# Fitting a nanobody to a sigma 54 modulation protein

A surface of small hydrophobic side chains bordered by carboxylates poses a double problem. A binder must fit closely enough to exclude water from the nonpolar patch while leaving the nearby charges solvated or paired. Such a site occurs on the sigma 54 modulation protein / S30EA ribosomal protein from Alphaproteobacteria.

Target sequence: MLVQINTDNRVEGNEVANAAIEERLRERLSRFADRLTRVEVHVRDVDGDRNGGQGIAVSLEARPAGGQPIAVNDQAATVDSAVAGALRKAVDILDRSFAKQDAVR

The binder is a nanobody, whose framework supports the loops CDR1, CDR2 and CDR3.

Starting sequence: EVQLVESGGGLVQPGRSLTLSCAASGSITSSNIMGWYRQAPGKQRELVAAIFGKSILYADSVKGRFTISRDNAKNSIYLQMNSLRPEDTALYYCARIELSFGYTVYWGQGTQVTVSS

A model of the two together, with the target as the first chain:
Amino acid sequence: MLVQINTDNRVEGNEVANAAIEERLRERLSRFADRLTRVEVHVRDVDGDRNGGQGIAVSLEARPAGGQPIAVNDQAATVDSAVAGALRKAVDILDRSFAKQDAVR
Amino acid sequence: EVQLVESGGGLVQPGRSLTLSCAASGSITSSNIMGWYRQAPGKQRELVAAIFGKSILYADSVKGRFTISRDNAKNSIYLQMNSLRPEDTALYYCARIELSFGYTVYWGQGTQVTVSS
């Protein structure tokens, strides 16, 4: 499973923060690792004043080896919370998608 | 609020060793991401080593020569620097990266390391 973390922010510490986020993704998605080829995550600063103090947007795309990619989004006040929210959505979708796939075969 | 105090810098000859220490105080949250950065004159501050959870990340230029470690009881990190070279001369900063409030980095004041004959 290839994991890519991208940020639009040019902040010192991005490399370390992205490595920590990758570790979390690999742990949370570990039971899907044999069925995913790629997971891409984008972390962006958005206008927190216009988003109720939720200044961090995260998008996550997971690519199954034999299926359509799934994509989820979340926004929160912190990077930690936005990543956690996107991961929860991705796990839920992957669980349902693979359960349907396994039941048909 | 997090406060970071570095120590252990100094003047050393090439090929020698030095250990840097950083004590963190204040409220330390669950992110638990700490590291060392350095800035040489006229250059941008660059990552040296970081520790997060059970994982460690090193810059390519220091792999095999530098070792980062953590003492959770003292809320401290250390940088063991072996086989020092003149190009390692820099101001070394301790950093704590917080994901609980966006991408926030807390910096220490830095400790100077000079590698010269």
């Amino acid at each position: 499973m290839l994991v890519q973390i991208n940020t639009d922010n040019r902040v010192e510490g991005n490399e370390v923060a992205n490595a920590a986020i990758e570790e979390r993704l690999r742990e949370r998605l570990s039971r899907f690792a044999d069925r995913l080829t790629r997971v891409e995550v984008h972390v962006r600063d958005v206008d927190g004043d216009r988003n109720g103090g939720q200044g961090i947007a995260v998008s996550l795309e997971a690519r199954p080896a034999g299926g359509q990619p799934i994509a989820v989004n979340d926004q929160a006040a912190t990077v930690d919370s936005a990543v956690a929210g996107a991961l929860r959505k991705a796990v839920d979708i992957l669980d349902r998608s693979f359960a349907k796939q396994d039941a048909v075969r | 609020e997090v406060q970071l105090v570095e120590s252990g810098g100094g003047l050393v000859q090439p090929g020698r060793s030095l250990t840097l220490s950083c004590a963190a105080s204040g409220s330390i949250t669950s992110s638990n991401i700490m590291g060392w950065y350095r800035q040489a004159p006229g250059k941008q501050r660059e990552l040296v080593a970081a520790i997060f959870g059970k994982s460690i990340l090193y810059a390519d230029s220091v792999k095999g020569r530098f070792t980062i470690s953590r003492d959770n009881a003292k809320n401290s990190i250390y940088l063991q620097m072996n086989s020092l070279r003149p190009e390692d001369t820099a101001l070394y900063y301790c950093a704590r990266i917080e994901l609980s409030f966006g991408y926030t980095v807390y910096w220490g004041q830095g400790t100077q390391v000079t590698v010269s004959s």

All structures and binding effects here are model predictions, and experiments might show otherwise. Residues are numbered sequentially along each chain, without an antibody numbering scheme. Each trial modifies the current lead, the best design so far.

## Trial 1: A50L/I97M

Binder A50 in CDR2 and I97 in CDR3 both rest against target V16, and I97 also meets G13. The variant is predicted to bind far more weakly, and its placement on the target is uncertain. Bulkier or longer side chains may crowd V16.

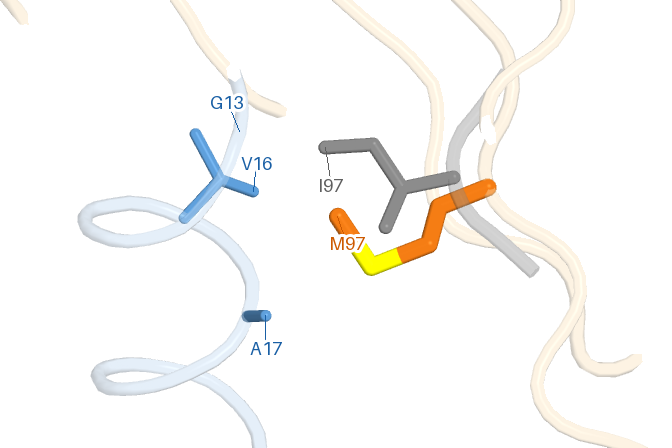
I97M near target G13, V16 and A17, with the old side chain gray, the new one orange and target residues blue. The close-ups each come from a single predicted structure, whose polar contacts are dashed; the discussion ignores those that don't recur across predictions.

## Trial 2: A50S/L99P/G102A

Binder A50 touches target V16, while G102 grazes I56 and V79. Binder L99 packs against target A17, V79 and D80 and forms a backbone hydrogen bond with D80. Predicted binding is much weaker, with no reliable pose. Proline lacks an amide hydrogen and restricts the backbone, so it may disrupt that pairing, although its effect is not isolated.

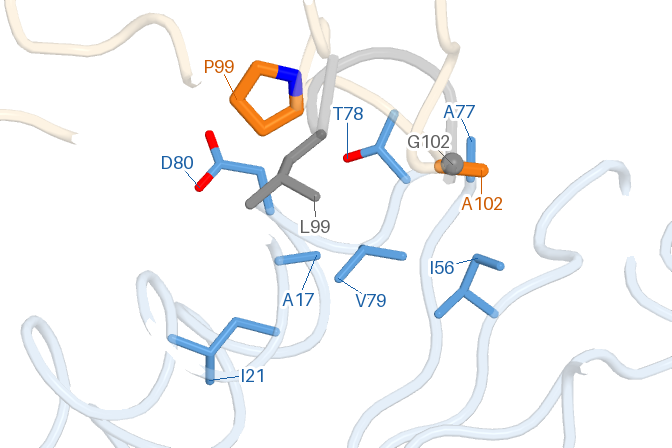
L99P and G102A near target A17, I56, V79 and D80.

## Trial 3: I33E/I97F/L99I

Binder I33 in CDR1 covers target A20, I97 covers G13 and V16, and L99 lies against A17, V79 and D80. This combination is predicted to bind far more weakly. Its contacts cannot be assigned, but a carboxylate and a bulky ring could both fit poorly on a close-packed nonpolar surface.

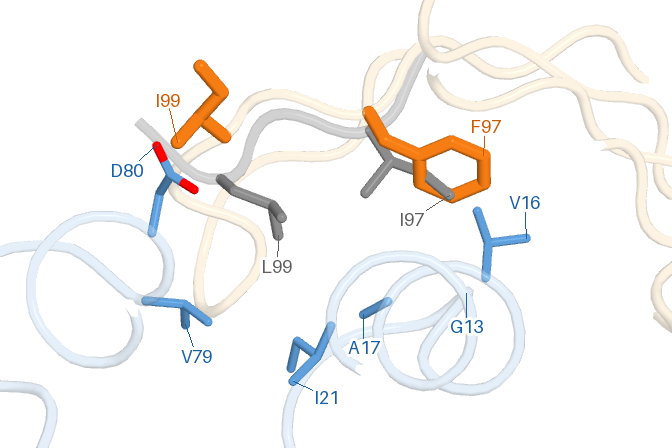
L99I and I97F near target G13, V16, V79 and D80.

## Trial 4: S55V/L99I/Y103G

Binder S55 hydrogen-bonds to target E23, and L99 adjoins V79 and D80. Binder Y103 spreads across target T7, N14, A17 and V79 and hydrogen-bonds to N18. The prediction is weaker binding, without a dependable structure. Removing hydroxyl groups and a ring while moving the leucine's branch point may cost both polar contacts and packing.

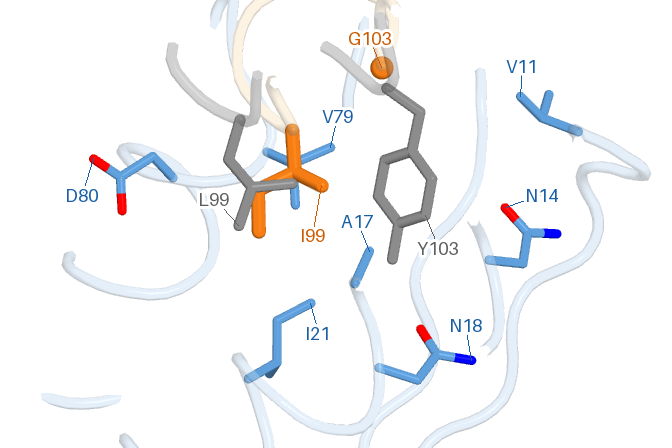
L99I and Y103G near target N14, A17, N18, V79 and D80.

## Trial 5: K54R/S55N/L99K

In CDR2, K54 skims target E23 and S55 bonds to it, while binder L99 occupies the patch around target A17 and V79. The variant is predicted to bind more weakly. No clear pose emerges, though burying lysine's charge on that patch is a plausible penalty.

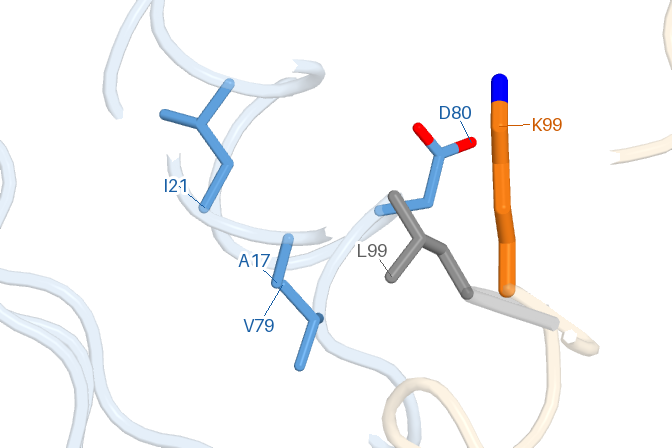
L99K near target A17, I21, V79 and D80.

## Trial 6: I33F/A50V

Binder I33 and A50 contact target A20 and V16 respectively, one helical turn apart. Much weaker binding is predicted, and the complex is poorly defined. Both replacements remain hydrophobic, which suggests that the difficulty lies in their size or shape.

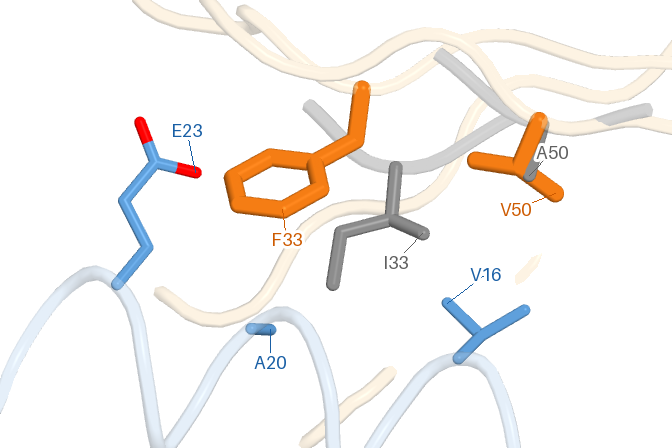
I33F and A50V near target V16, A20 and E23.

## Trial 7: F52R/Y103M

Binder F52 lies along target V16, A19, A20 and E23, while Y103 covers the area around A17. With both rings replaced, the nanobody is predicted to bind far more weakly and cannot be placed reliably. Arginine might pair with E23, but would probably cover the nonpolar helix face poorly.

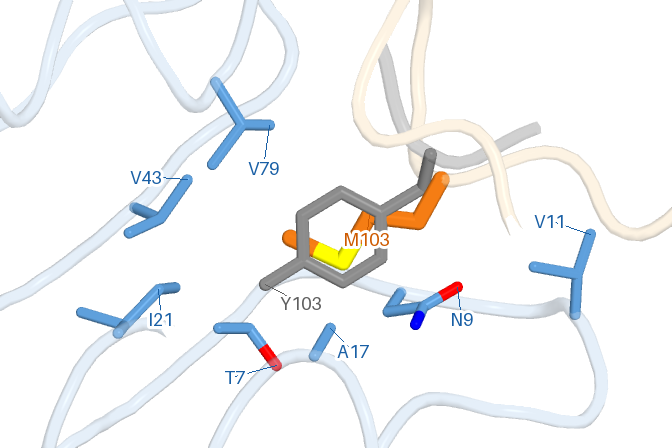
Y103M near target T7, V11, A17 and V79.

## Trial 8: G102Y/Y103H

Binder G102 only brushes target I56 and V79, whereas Y103 packs broadly and bonds to N18. Predicted binding is about unchanged, and the current lead stays.

The new Y102 packs against target V43, D45, I56 and V79 and hydrogen-bonds to the D8 backbone. Binder H103 shifts to target V11, and L99 loses its packing on V79. These gains and losses may cancel.

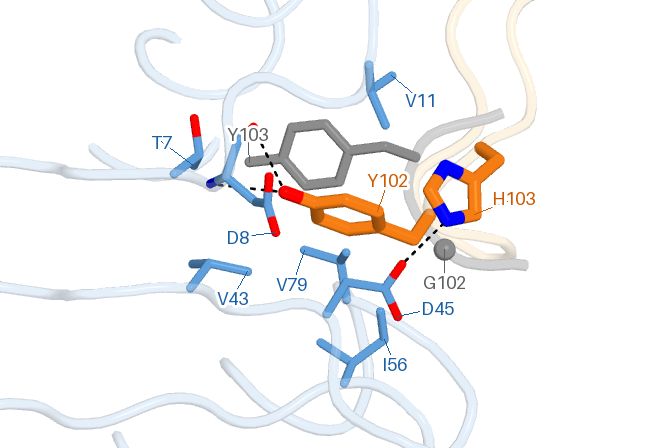
G102Y and Y103H near target D8, V11, V43, D45, I56 and V79.

## Trial 9: F101Y/Y103P

Binder F101 makes glancing contact with target T78, and Y103 spans T7, N14, A17, N18 and V79. The variant is predicted to bind about as tightly as the current lead and is not kept.

Binder Y101 lightly touches target D45, I56 and A77, while P103 rests on A17. The tyrosine at 103 therefore appears dispensable here, despite its extensive contacts.

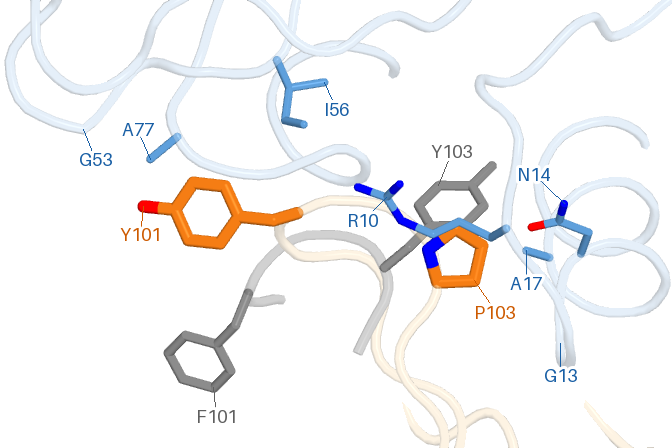
F101Y and Y103P near target N14, A17, I56 and A77.

## Trial 10: L57F/I97E

Binder L57 sits at the edge of target V16, and I97 packs directly against G13 and V16. Modelled binding becomes far weaker, with no trustworthy pose. Glutamate at 97 would probably shed water without gaining a charged partner, although the larger residue at 57 may also contribute.

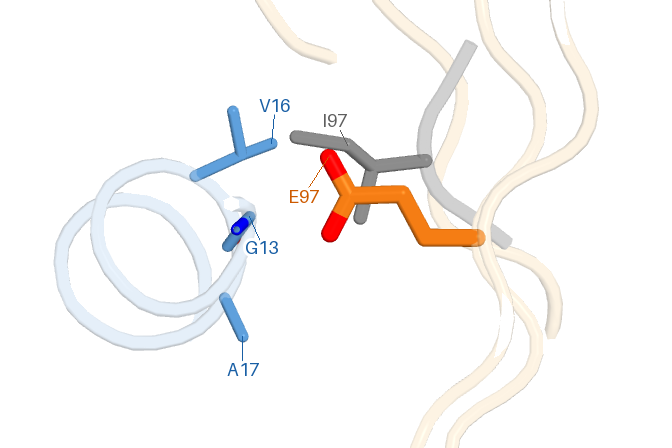
I97E near target G13, V16 and A17.

## Trial 11: K54R/S100G

Binder K54 and S100 make only marginal contact with target E23 and T78 respectively. The variant is predicted to bind far more tightly and becomes the current lead, carrying both substitutions forward.

Binder R54 forms a salt bridge with target E27 and a backbone hydrogen bond to E23, while G100 pairs backbone to backbone with V79. Binder F101 also gains packing on target A77, as does Y103 on I21. Arginine's reach and glycine's flexibility may together seat the loops more closely, but their shares cannot be separated.

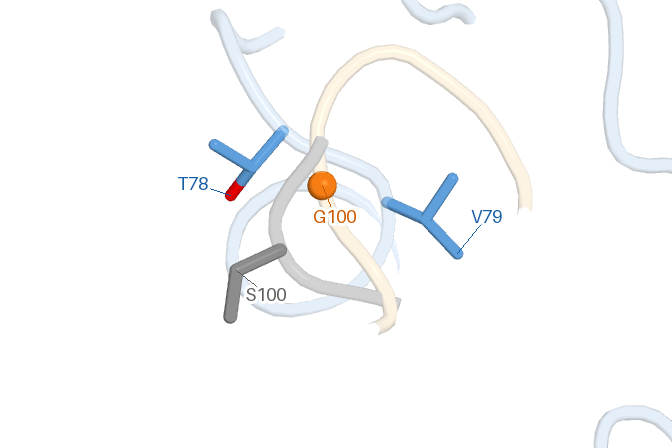
S100G near target T78 and V79.

## Trial 12: S55N/L99R

Binder S55 bonds to target E23 through both side chain and backbone. Binder L99 now packs against target A17, I21, V79 and D80, pairing with the backbones of V79 and D80. These substitutions greatly weaken predicted binding.

Binder N55 still bonds to E23. R99 forms a salt bridge with D80 but gives up the nonpolar patch and backbone pairing, which the ion pair probably cannot repay.

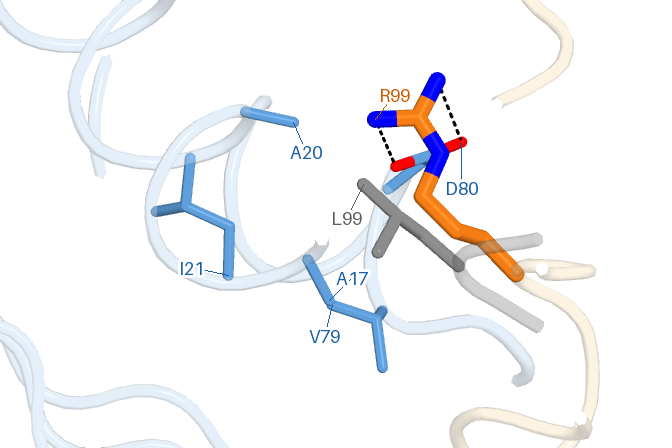
L99R near target A17, I21, V79 and D80.

## Trial 13: R54H/S55R/F101I

Binder R54 pairs with target E27, S55 bonds to E23, and F101 rests on A77 and T78. The resulting nanobody is predicted to bind much more weakly.

Binder H54 hydrogen-bonds to E23 and R55 packs against it, but the E27 salt bridge disappears. Binder I101 scarcely reaches A77 and T78, and I97 loses target G13. Moving arginine along by one position apparently fails to preserve its role.

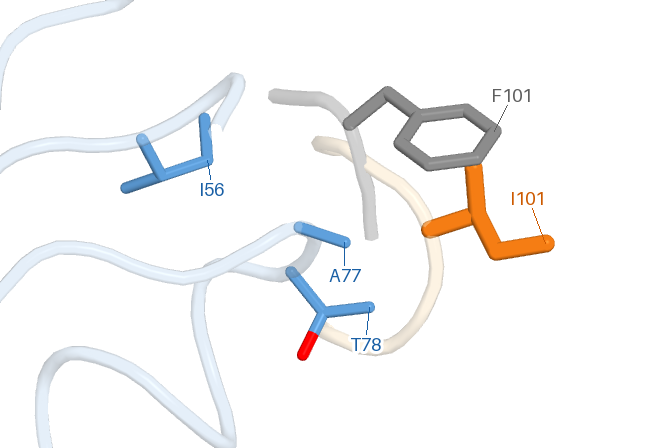
F101I near target I56, A77 and T78.

## Trial 14: F101L/G102K/Y103H

Binder F101 covers target A77 and T78, G102 skirts N9, D45, I56 and V79, and Y103 has contacts including A17, N18 and I21. Far weaker binding is predicted. Without a credible pose, contacts cannot explain the loss.

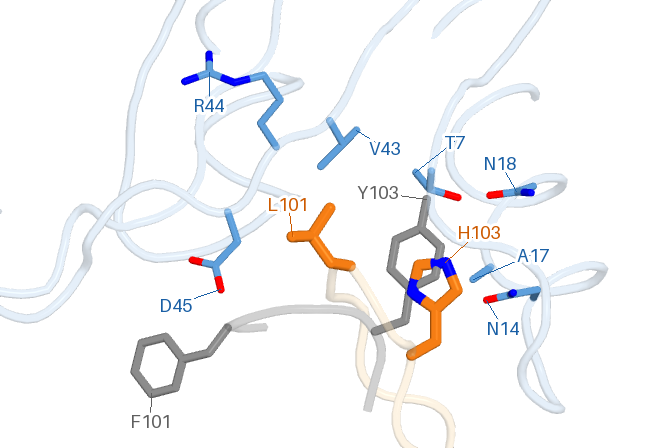
F101L and Y103H near target T7, N14, A17, N18 and D45.

## Trial 15: L99H/G100S/F101R

Binder L99 and G100 pair with the target backbone around V79, while F101 lies on A77 and T78. The variant is predicted to bind far more weakly, and its orientation is unresolved. Making this whole stretch more polar, while restoring a side chain at 100, may undo its close fit.

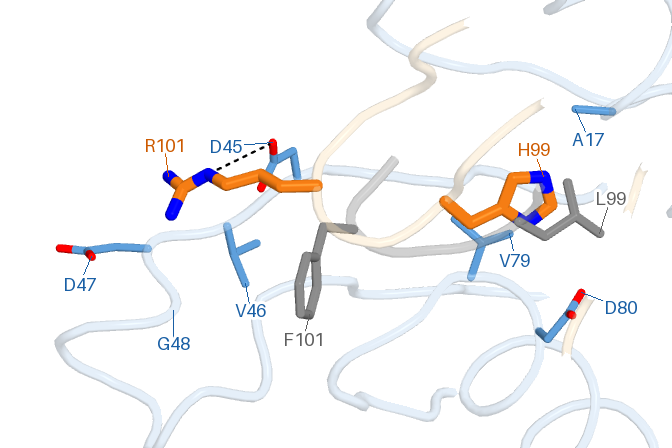
L99H and F101R near target A17, D45, V79 and D80.

## Trial 16: F52V/G100N/Y103Q

Binder F52 covers the target helix from V16 to E23, G100 bonds to V79, and Y103 packs around A17 and I21. Predicted binding weakens sharply, leaving no dependable geometry. Valine may be too short to replace the ring at 52, though the CDR3 substitutions could also matter.

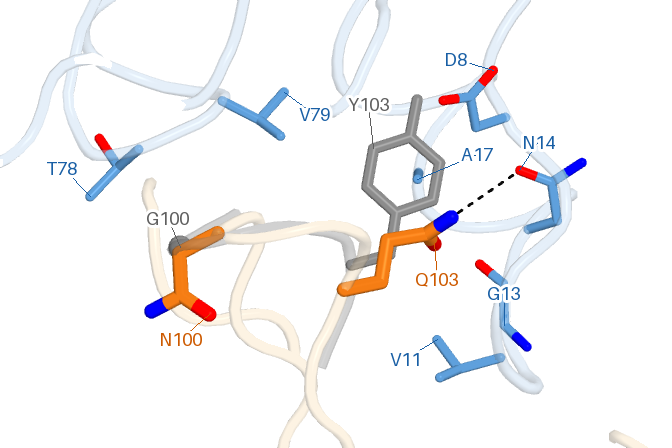
G100N and Y103Q near target N14, A17, T78 and V79.

## Trial 17: S55G/F101E/Y103I

Binder S55 bonds to target E23, and F101 contacts A77 and T78. Binder Y103 packs against target T7, N14, A17, I21 and V79 and bonds to N18. This variant is predicted to bind more tightly, and all three substitutions enter the current lead.

Binder G55 keeps the backbone hydrogen bond to E23, I103 packs against target T7, V11 and A17, and E101 makes only faint contacts. Elsewhere, binder S30 gains a hydrogen bond to target D80. The loops may settle more favorably, but the contacts alone do not fully explain the gain.

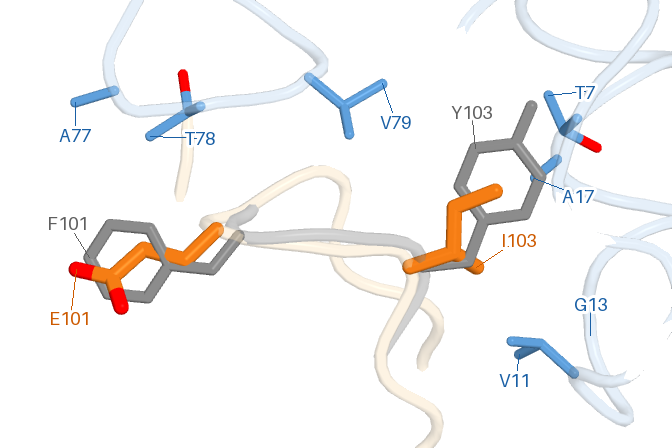
F101E and Y103I near target T7, V11, A17, A77 and T78.

## Trial 18: F52Y/I97T/G100Y

Binder F52 and I97 both press on target V16, while G100 pairs with the V79 backbone. The design is predicted to bind far more weakly and is set aside.

Neither Y52 nor T97 packs against V16. Binder Y100 keeps the backbone bond and adds packing on target T78, but L99 loses its own bond to V79 and its packing on D80. Poorer coverage of V16 and a shifted CDR3 are likely contributors.

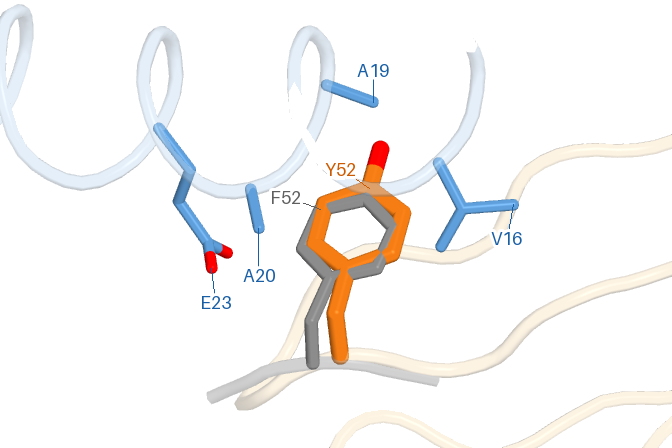
F52Y near target V16, A19, A20 and E23.

## What the target asks of a binder

The best design overall comes from trial 17. It carries K54R/S55G/S100G/F101E/Y103I and is predicted to bind far more tightly than the starting nanobody.

Final sequence: EVQLVESGGGLVQPGRSLTLSCAASGSITSSNIMGWYRQAPGKQRELVAAIFGRGILYADSVKGRFTISRDNAKNSIYLQMNSLRPEDTALYYCARIELGEGITVYWGQGTQVTVSS

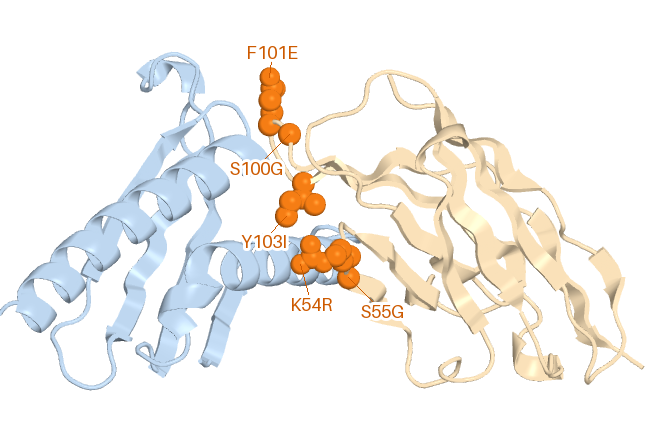
The final complex, with the target pale blue, the binder pale orange and side chains that differ from the start as orange spheres.

The predictions favor a closely fitted nonpolar center, with binder I33, A50, F52 and I97 covering target G13, V16 and A20. Beside it, they favor leucine at 99 and glycine at 100, whose backbones pair with the target's V79–D80 segment. At the acidic rim, binder R54 and framework R45 supply positive partners for target E27 and E12. Binder positions 55, 101 and 103 allow more variety, with glycine, glutamate and isoleucine the best combination tried.

Because the substitutions came in groups, each preference is an inference. Together, the predictions argue against adding bulk or charge to the nonpolar center, removing the arginine that reaches target E27, or trading the packing and backbone bonds of binder L99 for a salt bridge.